The target is a GLPGLI family protein from Winogradskyella.

Target sequence: MNEPYYLISNEYEGITYRMHELVFKNDSIVNEIFKYSCGSKTSEYKYKVENDSLTIFNFRENQNKSYEIKNNELWNSDLKQIYMTNEKLENKESFIVAVEGDIWNGNSIDSKRKRKKEFKKFLKKRIKNKKQMEQNFLKGYDSFIKYGSYKGTIEYLNK

Starting minibinder: SKKEKRKEIIAEIIKNHPEIAEIIRMAAEFFSDDEDDEEGYDLFNSPFRYTNDNGELVTIELPEVRN

A model of the two together, with the target as the first chain:
């Protein structure tokens, strides 16, 4: 009935995000499933939807956690968490390099050699003095919010 | 060799900062394709930074690879 929802957060990176699922069994029960290479753990919680808010009762750490429902996604900015279905994740799996907002995404380039060449060209055009740049690594949620991809971002900003 | 030193530095970063290991591995893939890679590590200019789970800014200093 319901397809799984996958977590985007700063706590996990890369492929690990698809190993943490929410599966809504019916109108009051949700399962949290952690998948490992040779097994899984399932925890069952009660939930309620009221106005565009989804609350999972006694979720991790025995705390109620609430998520805003937006476009069939579950959002909590205070926790830096988003849950999305697989279909929505497929367009957000690119590794990003950004220089002052100019984005490079080489995932569509199949040749490793061509991809590296284009990447070096991108950086040389935009970074004249590396000592003048802050180099920041953004994970999961922060990478998604700022650059639209949960897989991670290397960000260069002028100091 | 510069290529071996770069690999050692990347491995040390991953060992000491496992929470950004995937990002580091992917970045290394973009910079490690061939022998003409002298600007790869220099383009990353150290230091670099990330925010840990406690909200603290962590700075990672990179040793110089070029001699």
């Amino acid at each position: 009935m319901n397809e799984p929802y996958y977590l985007i957060s700063n706590e996990y990176e890369g492929i690990t995000y698809r190993m943490h699922e929410l599966v809504f069994k019916n109108d009051s029960i949700v399962n949290e499933i952690f998948k490992y290479s040779c097994g899984s753990k399932t925890s069952e919680y009660k939930y309620k939807v009221e106005n565009d808010s989804l609350t999972i009762f006694n979720f991790r750490e025995n705390q109620n956690k609430s998520y805003e429902i937006k476009n069939n996604e579950l959002w909590n900015s205070d926790l830096k968490q988003i849950y999305m279905t697989n279909e929505k994740l497929e367009n957000k799996e690119s590794f990003i390099v950004a220089v002052e907002g100019d984005i490079w995404n080489g995932n569509s380039i199949d040749s490793k050699r061509k991809r590296k060449k284009e990447f070096k060209k991108f950086l040389k055009k935009r970074i004249k003095n590396k000592k003048q740049m802050e180099q920041n690594f953004l994970k999961g949620y922060d990478s998604f919010i700022k650059y639209g991809s949960y897989k991670g971002t290397i960000e260069y900003l002028n100091k | 060799s510069k290529k071996e030193k770069r690999k050692e530095i990347i491995a040390e970063i991953i060992k000491n900062h496992p929470e950004i290991a995937e990002i580091i591995r992917m970045a290394a893939e973009f910079f490690s394709d061939d022998e003409d890679d002298e600007e790869g590590y220099d383009l990353f200019n150290s230091p670099f930074r990330y925010t840990n789970d406690n909200g603290e800014l962590v700075t990672i200093e990179l040793p110089e690879v070029r001699n």

Nothing here was measured: the structures and all effects on binding are a model's predictions.

## Mutant 1: Asp33 and Arg49

p.Asp33Ser + p.Arg49Pro is expected to be a much weaker binder than the starting design, and cannot be placed reliably on the target. Binder Asp33, in a loop, only grazes target Lys116. Arg49, on the binder's first strand, forms a salt bridge with target Glu134 and pairs its backbone with Gln135 and Phe137. Proline lacks both the charge and a backbone NH, making it the likelier culprit.

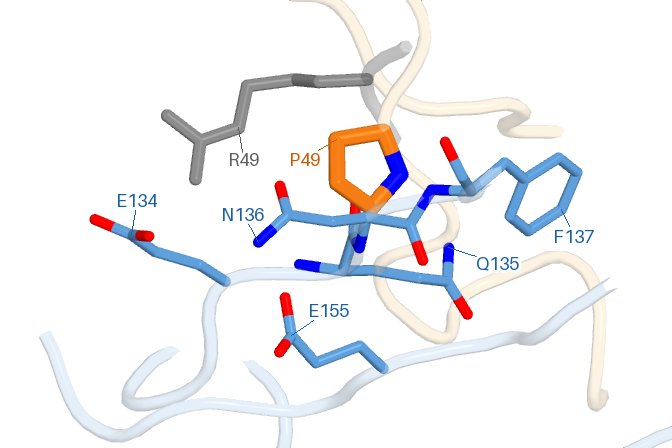
p.Arg49Pro laid onto the earlier pose near target Glu134, Gln135 and Phe137, with the old side chain gray, the new one orange and target residues blue. Dashes in these pictures mark polar contacts in a single prediction; the text goes by what most predictions agree on, which may be fewer bonds.

## Mutant 2: Glu19 and Tyr50

p.Glu19Asp + p.Tyr50Phe is predicted to be tolerated, without gain, so the starting design stays. The pose shifts, and the binder's loop residue 19, previously at the fringe, makes a backbone hydrogen bond to target Lys139. Phe50 rests on target Phe137 as tyrosine did, suggesting that the hydroxyl is dispensable.

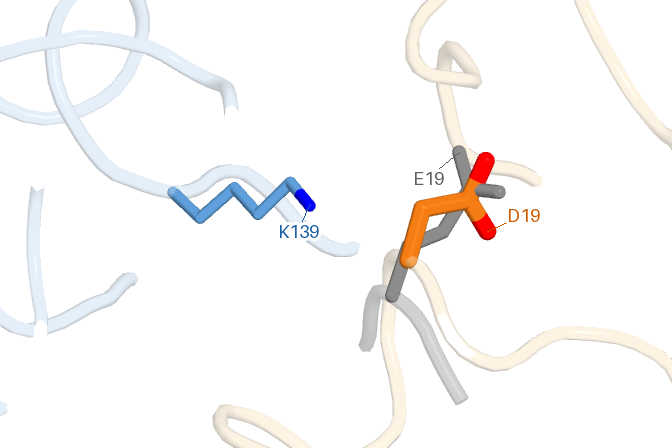
p.Glu19Asp beside target Lys139.

## Mutant 3: Asp33 and Arg49

p.Asp33Glu + p.Arg49Glu is predicted to impair binding, and its pose is uncertain. The swap at binder position 33 merely lengthens a peripheral acid. The other puts a negative charge where arginine paired with target Glu134, plausibly turning attraction into repulsion.

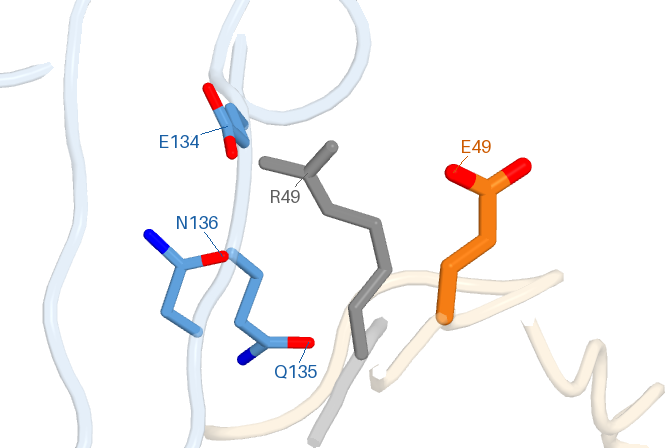
p.Arg49Glu with target Glu134, Gln135 and Asn136.

## Mutant 4: Asn45 and Pro47

p.Asn45His + p.Pro47Ala is a predicted loss, with no dependable pose. Binder Asn45, in the third helix, only brushes target Lys130 and Lys131, as Pro47 does Gln135. Such light contacts don't explain the result, though proline may stiffen the loop leading into the strand.

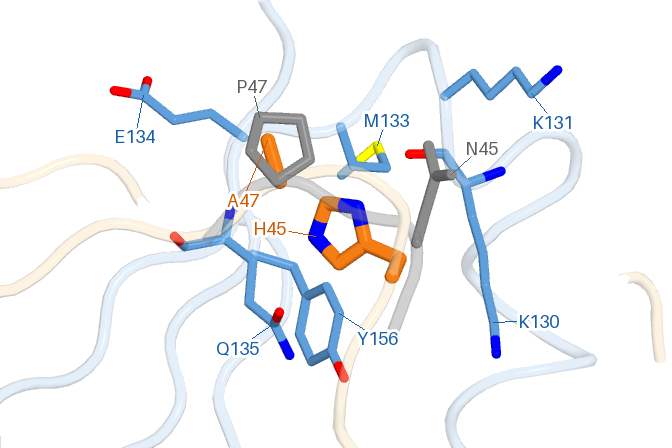
p.Asn45His + p.Pro47Ala near target Lys130, Lys131 and Gln135.

## Mutant 5: Asp37 and Phe48

p.Asp37Asn + p.Phe48Gln is predicted to be damaging, and the complex is poorly defined. The binder gives up a loop charge that paired with target Lys116 and Lys120, and a strand ring that lay against Gln135 and Phe137. Polar glutamine is probably a poor substitute for that ring, but either swap could be responsible.

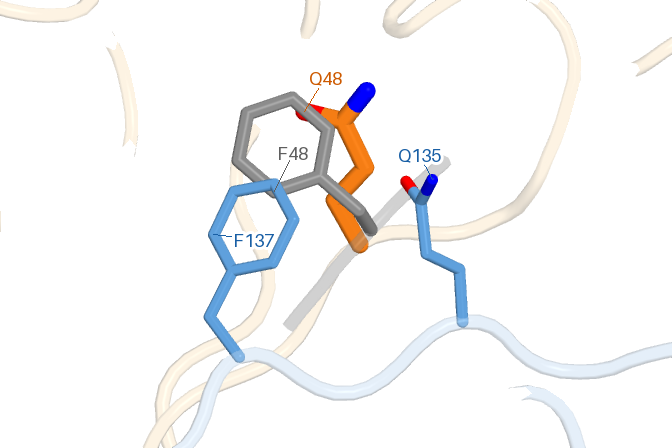
p.Phe48Gln beside target Gln135 and Phe137.

## Mutant 6: Phe48 and Tyr50

p.Phe48Leu + p.Tyr50Leu is expected to be a weaker binder, with no trustworthy placement. Both of these binder strand residues lean on target Phe137. Leucine keeps them hydrophobic, so a flat aromatic face seems to matter at one position at least.

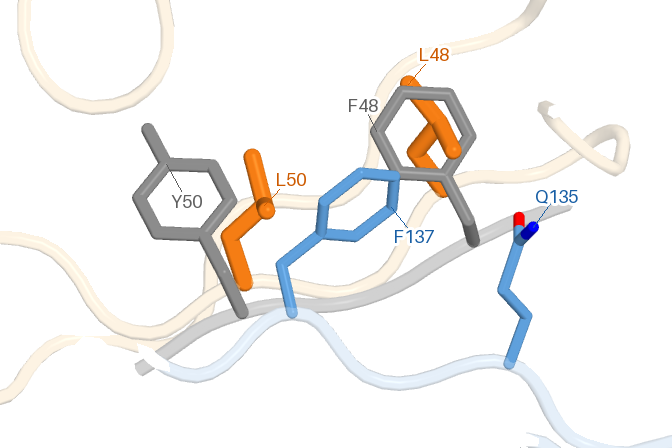
p.Phe48Leu + p.Tyr50Leu with target Gln135 and Phe137.

## Mutant 7: Leu43 and Arg49

For p.Leu43Met + p.Arg49Trp the prediction is a loss, and the pose is unresolved. Binder Leu43, in the third helix, has only glancing contact with target Gln135 and Tyr156, and methionine is a mild change. Tryptophan cannot replace the salt bridge to target Glu134, which looks the greater cost.

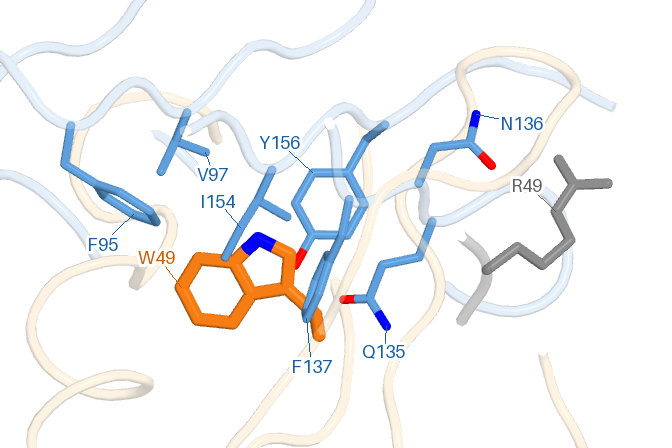
p.Arg49Trp laid onto the earlier pose, near target Gln135, Asn136 and Phe137.

## Mutant 8: Ile20 and Leu43

p.Ile20Gly + p.Leu43Phe is predicted to impair binding severely, leaving no clear pose. Binder Ile20, in the loop before the second helix, sits against target Phe137 and Lys139. Glycine removes that side chain and loosens the backbone, which may matter more than adding a ring at the marginal position 43.

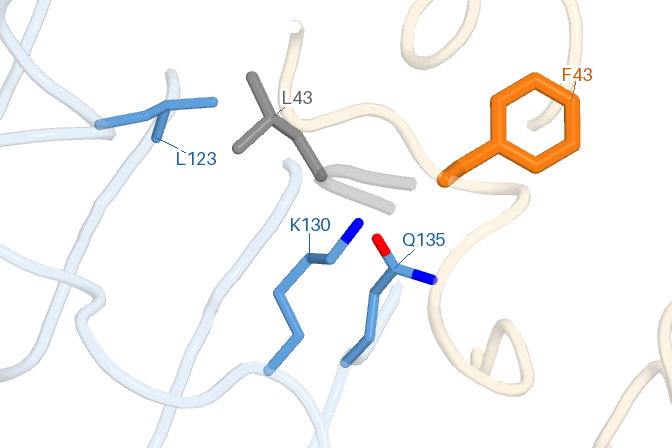
p.Leu43Phe laid onto the earlier pose, near target Leu123, Lys130 and Gln135.

## Mutant 9: Phe30 and Tyr41

p.Phe30Leu + p.Tyr41Glu is predicted to improve binding and becomes the best design so far. On the binder's second helix, Leu30 meets the same target residues as phenylalanine did: Phe95, Trp104, Arg115 and Phe119. Glu41, on the third helix, skims target Lys130 just as tyrosine did. Elsewhere, a backbone hydrogen bond forms between binder Pro47 and target Gln135, and one between binder Ala21 and target Glu13 goes.

Leucine may fit the aromatic patch more easily, or glutamate may suit the lysine-rich surroundings, but the contacts don't settle it. Both swaps are carried forward.

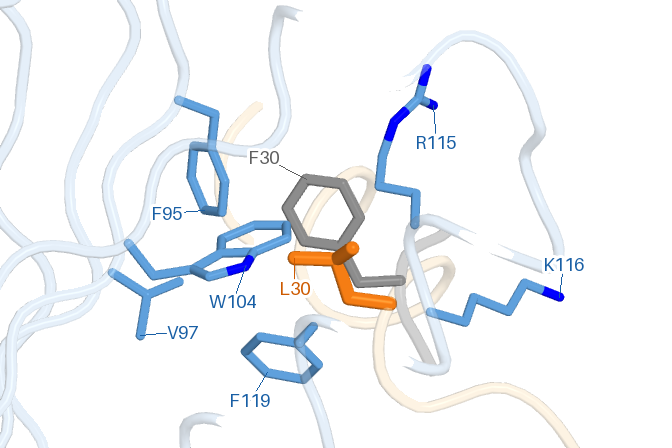
p.Phe30Leu among target Phe95, Trp104, Arg115 and Phe119.

## Mutant 10: Ile23 and Leu43

p.Ile23Val + p.Leu43Tyr leaves predicted binding about level with the best design so far, and is not kept. On the binder's second helix, the shorter Val23 still reaches target Phe95, Phe137 and Lys139, but not Gly152. Residue 43 trades its contacts with target Gln135 and Phe137 for packing against Leu123 and Lys130, so a ring can apparently be accommodated there.

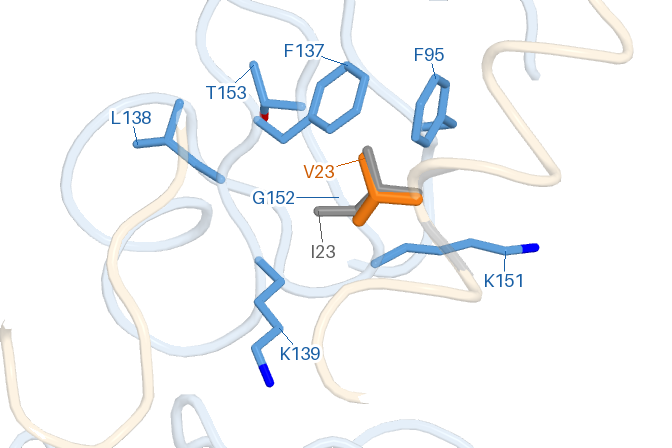
p.Ile23Val near target Phe95, Phe137, Lys139 and Gly152.

## Mutant 11: Ile20 and Arg49

p.Ile20Arg + p.Arg49Phe brings a large predicted loss and no convincing pose. The binder now has a charge where isoleucine covered target Phe137, and none where arginine met Glu134. Either mismatch might be enough.

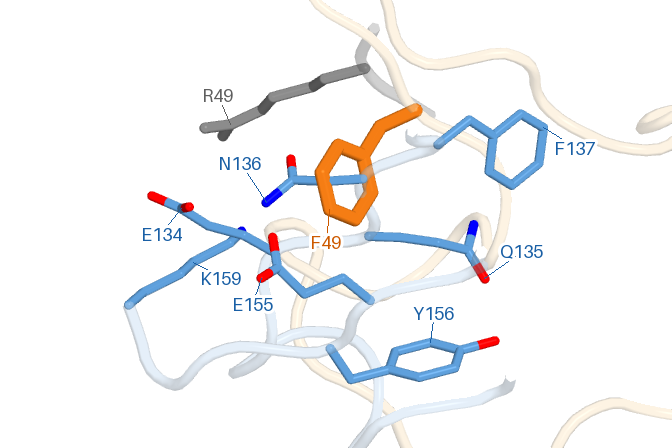
p.Arg49Phe laid onto the earlier pose, near target Glu134, Gln135 and Phe137.

## Mutant 12: Ala28 and Asp37

p.Ala28Val + p.Asp37Gly is predicted to be neutral and is set aside. Neither binder position, one in the second helix and one in a loop, holds a lasting contact before or after. Asp37's original salt bridges are already absent from the best design so far, which may be why its charge is expendable.

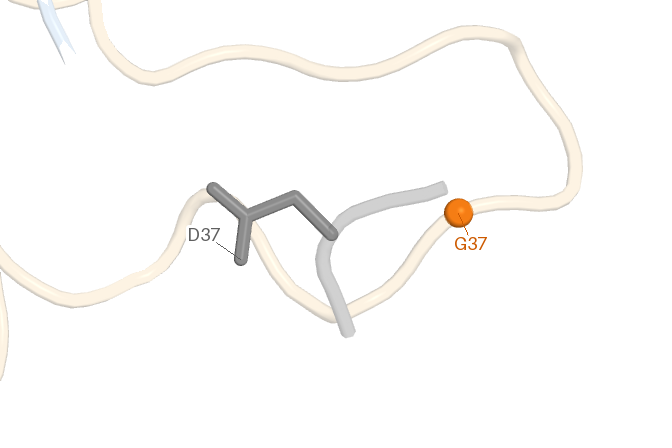
p.Asp37Gly with the old binder laid onto the new pose, and no target residue near enough to draw.

## Mutant 13: Glu22 and Leu30

p.Glu22Asp + p.Leu30Glu is expected to be a weaker binder. Binder residue 22 stays at the edge of the interface. Glu30 gains a salt bridge to target Arg115 and still touches Trp104, but loses Phe95 and Phe119. The ion pair probably cannot repay the cost of putting a charge in an aromatic patch.

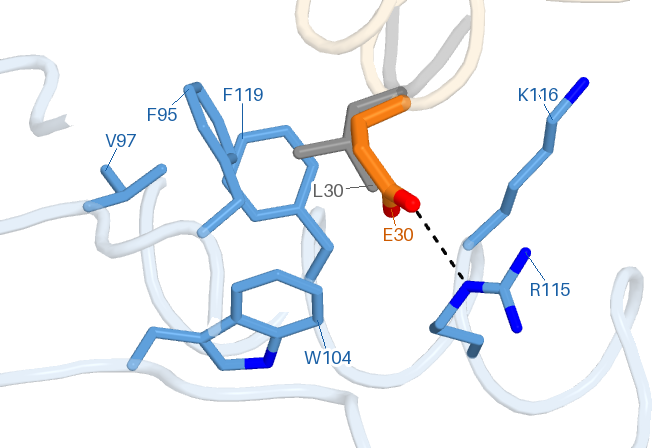
p.Leu30Glu among target Phe95, Trp104, Arg115 and Phe119.

## Mutant 14: Ala21 and Glu29

p.Ala21Asp + p.Glu29Gln is predicted to be damaging. Both swaps lie on the binder's second helix. Neutral Gln29 loses the salt bridge to target Lys112, while Asp21 gains a backbone hydrogen bond to target Glu13 but brings one acid near another. Both could make the charges less complementary.

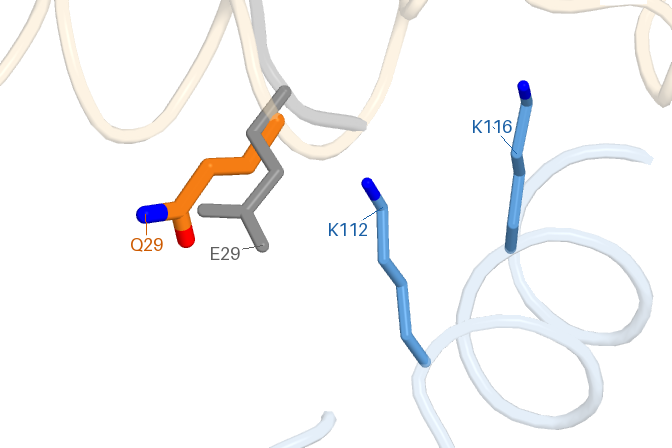
p.Glu29Gln near target Lys112 and Lys116.

## Mutant 15: Pro18 and Met26

p.Pro18Asn + p.Met26Trp makes little predicted difference and is not adopted. Binder Asn18, in a loop, just reaches target Glu13. On the second helix, Trp26 spreads from target Phe95 onto Ile96, Val97 and Ile154, but binder Leu30 loses Phe95. The larger ring may simply redistribute the packing.

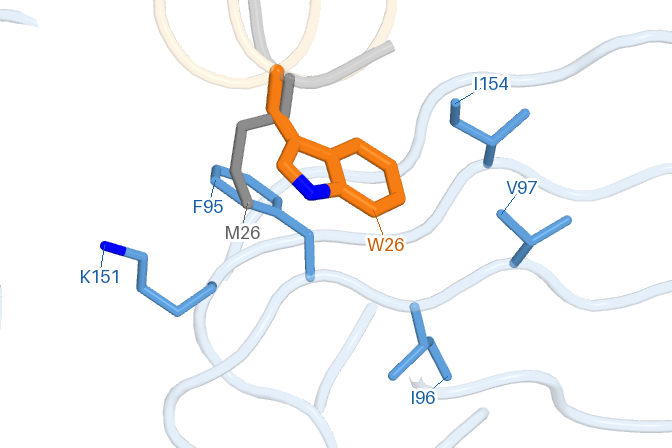
p.Met26Trp against target Phe95, Ile96, Val97 and Ile154.

## Mutant 16: Phe31 and Asp42

p.Phe31Tyr + p.Asp42Ile is predicted to be advantageous and becomes the best design so far. On the binder's second helix, Tyr31 keeps phenylalanine's contacts with target Phe119 and Leu123, extends to Ile154 and Tyr156, and hydrogen bonds to Tyr156. On the third helix, Asp42 offered only a backbone hydrogen bond to target Lys130, whereas Ile42 nestles against Leu123, Ile127 and Tyr156.

The new side chains cover adjoining parts of one hydrophobic surface, which plausibly explains the gain, though their shares can't be separated. Both are carried forward.

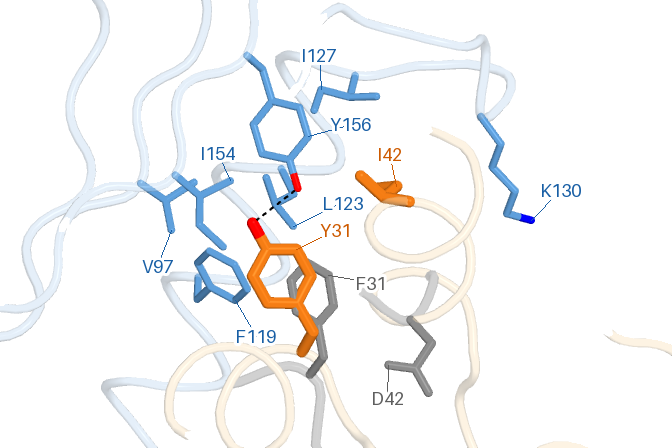
p.Phe31Tyr + p.Asp42Ile with target Phe119, Leu123, Ile127, Ile154 and Tyr156.

## Mutant 17: Asp36 and Ile42

p.Asp36Thr + p.Ile42Ala is expected to be a far weaker binder. The binder's loop residue 36 gives up only a faint contact with target Lys120. Ala42 touches target Lys130 in place of Leu123, Ile127 and Tyr156, and binder Tyr31 loses its packing on Ile154 and Tyr156. Isoleucine's bulk thus appears to support its neighbor as well as filling its own site.

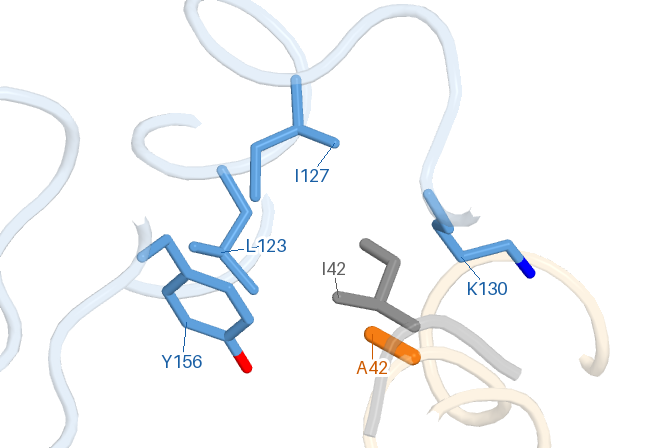
p.Ile42Ala near target Leu123, Ile127, Lys130 and Tyr156.

## Mutant 18: Ala21 and Arg49

A large loss is predicted for p.Ala21Arg + p.Arg49Leu. Binder Arg21 only grazes target Glu13, as alanine did. Leu49 preserves the backbone pairing with target Gln135 and Phe137 and lies against Glu134 and Asn136, but the salt bridge is gone, and binder Tyr31 and Ile42 each lose some packing. Strand pairing alone seems insufficient without the positive charge.

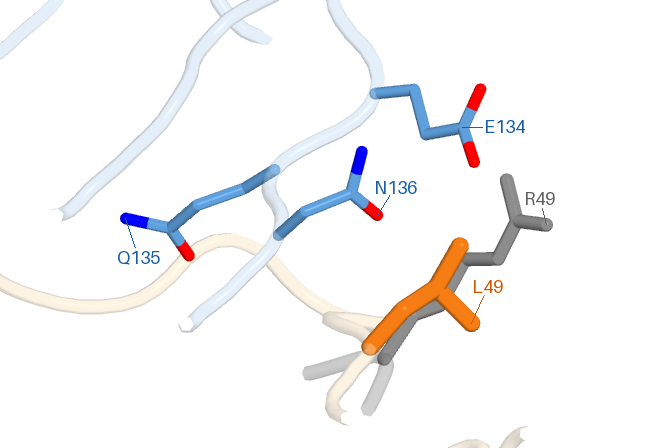
p.Arg49Leu with target Glu134, Gln135 and Asn136.

## Mutant 19: Glu22 and Tyr31

p.Glu22Met + p.Tyr31Lys is predicted to be highly damaging. Binder Met22 keeps the backbone hydrogen bond to target Glu13 and removes a like-charge pairing with it, which ought to be harmless. Lys31 abandons target Phe119, Leu123, Ile154 and Tyr156, making only a backbone hydrogen bond to Lys116. A charge in place of that ring most likely drives the loss.

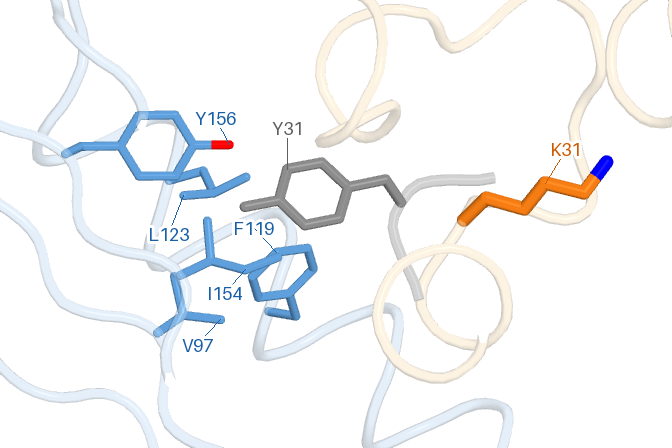
p.Tyr31Lys near target Phe119, Leu123, Ile154 and Tyr156.

## The final design

The overall best is mutant 16, which carries p.Phe30Leu + p.Phe31Tyr + p.Tyr41Glu + p.Asp42Ile. It is expected to be a much stronger binder than the starting design, and its interface is modelled with confidence.

Final sequence: SKKEKRKEIIAEIIKNHPEIAEIIRMAAELYSDDEDDEEGEILFNSPFRYTNDNGELVTIELPEVRN

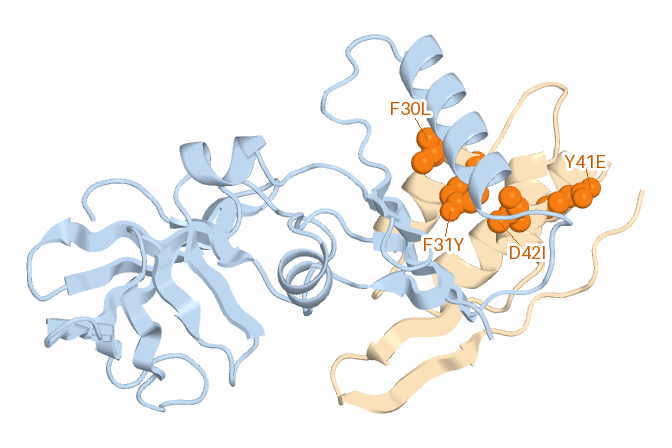
The final complex, with the target pale blue, the binder pale orange and the side chains that differ from the start as orange spheres.

## What this target wants

Every swap was made in a pair, so preferences at single positions are inferences. The predictions favor covering the target's hydrophobic surface with leucine at binder position 30 (against Phe95, Trp104 and Phe119), tyrosine at 31 (against Phe119, Leu123, Ile154 and Tyr156) and a bulky aliphatic residue such as isoleucine at 42 (against Leu123, Ile127 and Tyr156).

Around target Phe137, they favor hydrophobic side chains at binder positions 20 and 23 and aromatic rings at 48 and 50. Between those rings belongs Arg49, its backbone paired with the target's strand and its charge with Glu134: every mutant that replaces it is a predicted loss. At the rim, binder acids such as Glu29 complement the target's lysines.

The predictions disfavor charges at binder positions 20, 30 and 31, very small residues at 20 and 42, and stripping the rings from 48 and 50. Positions 18, 26, 28, 37 and 43 can accept changes, but show no predicted gain from those tried.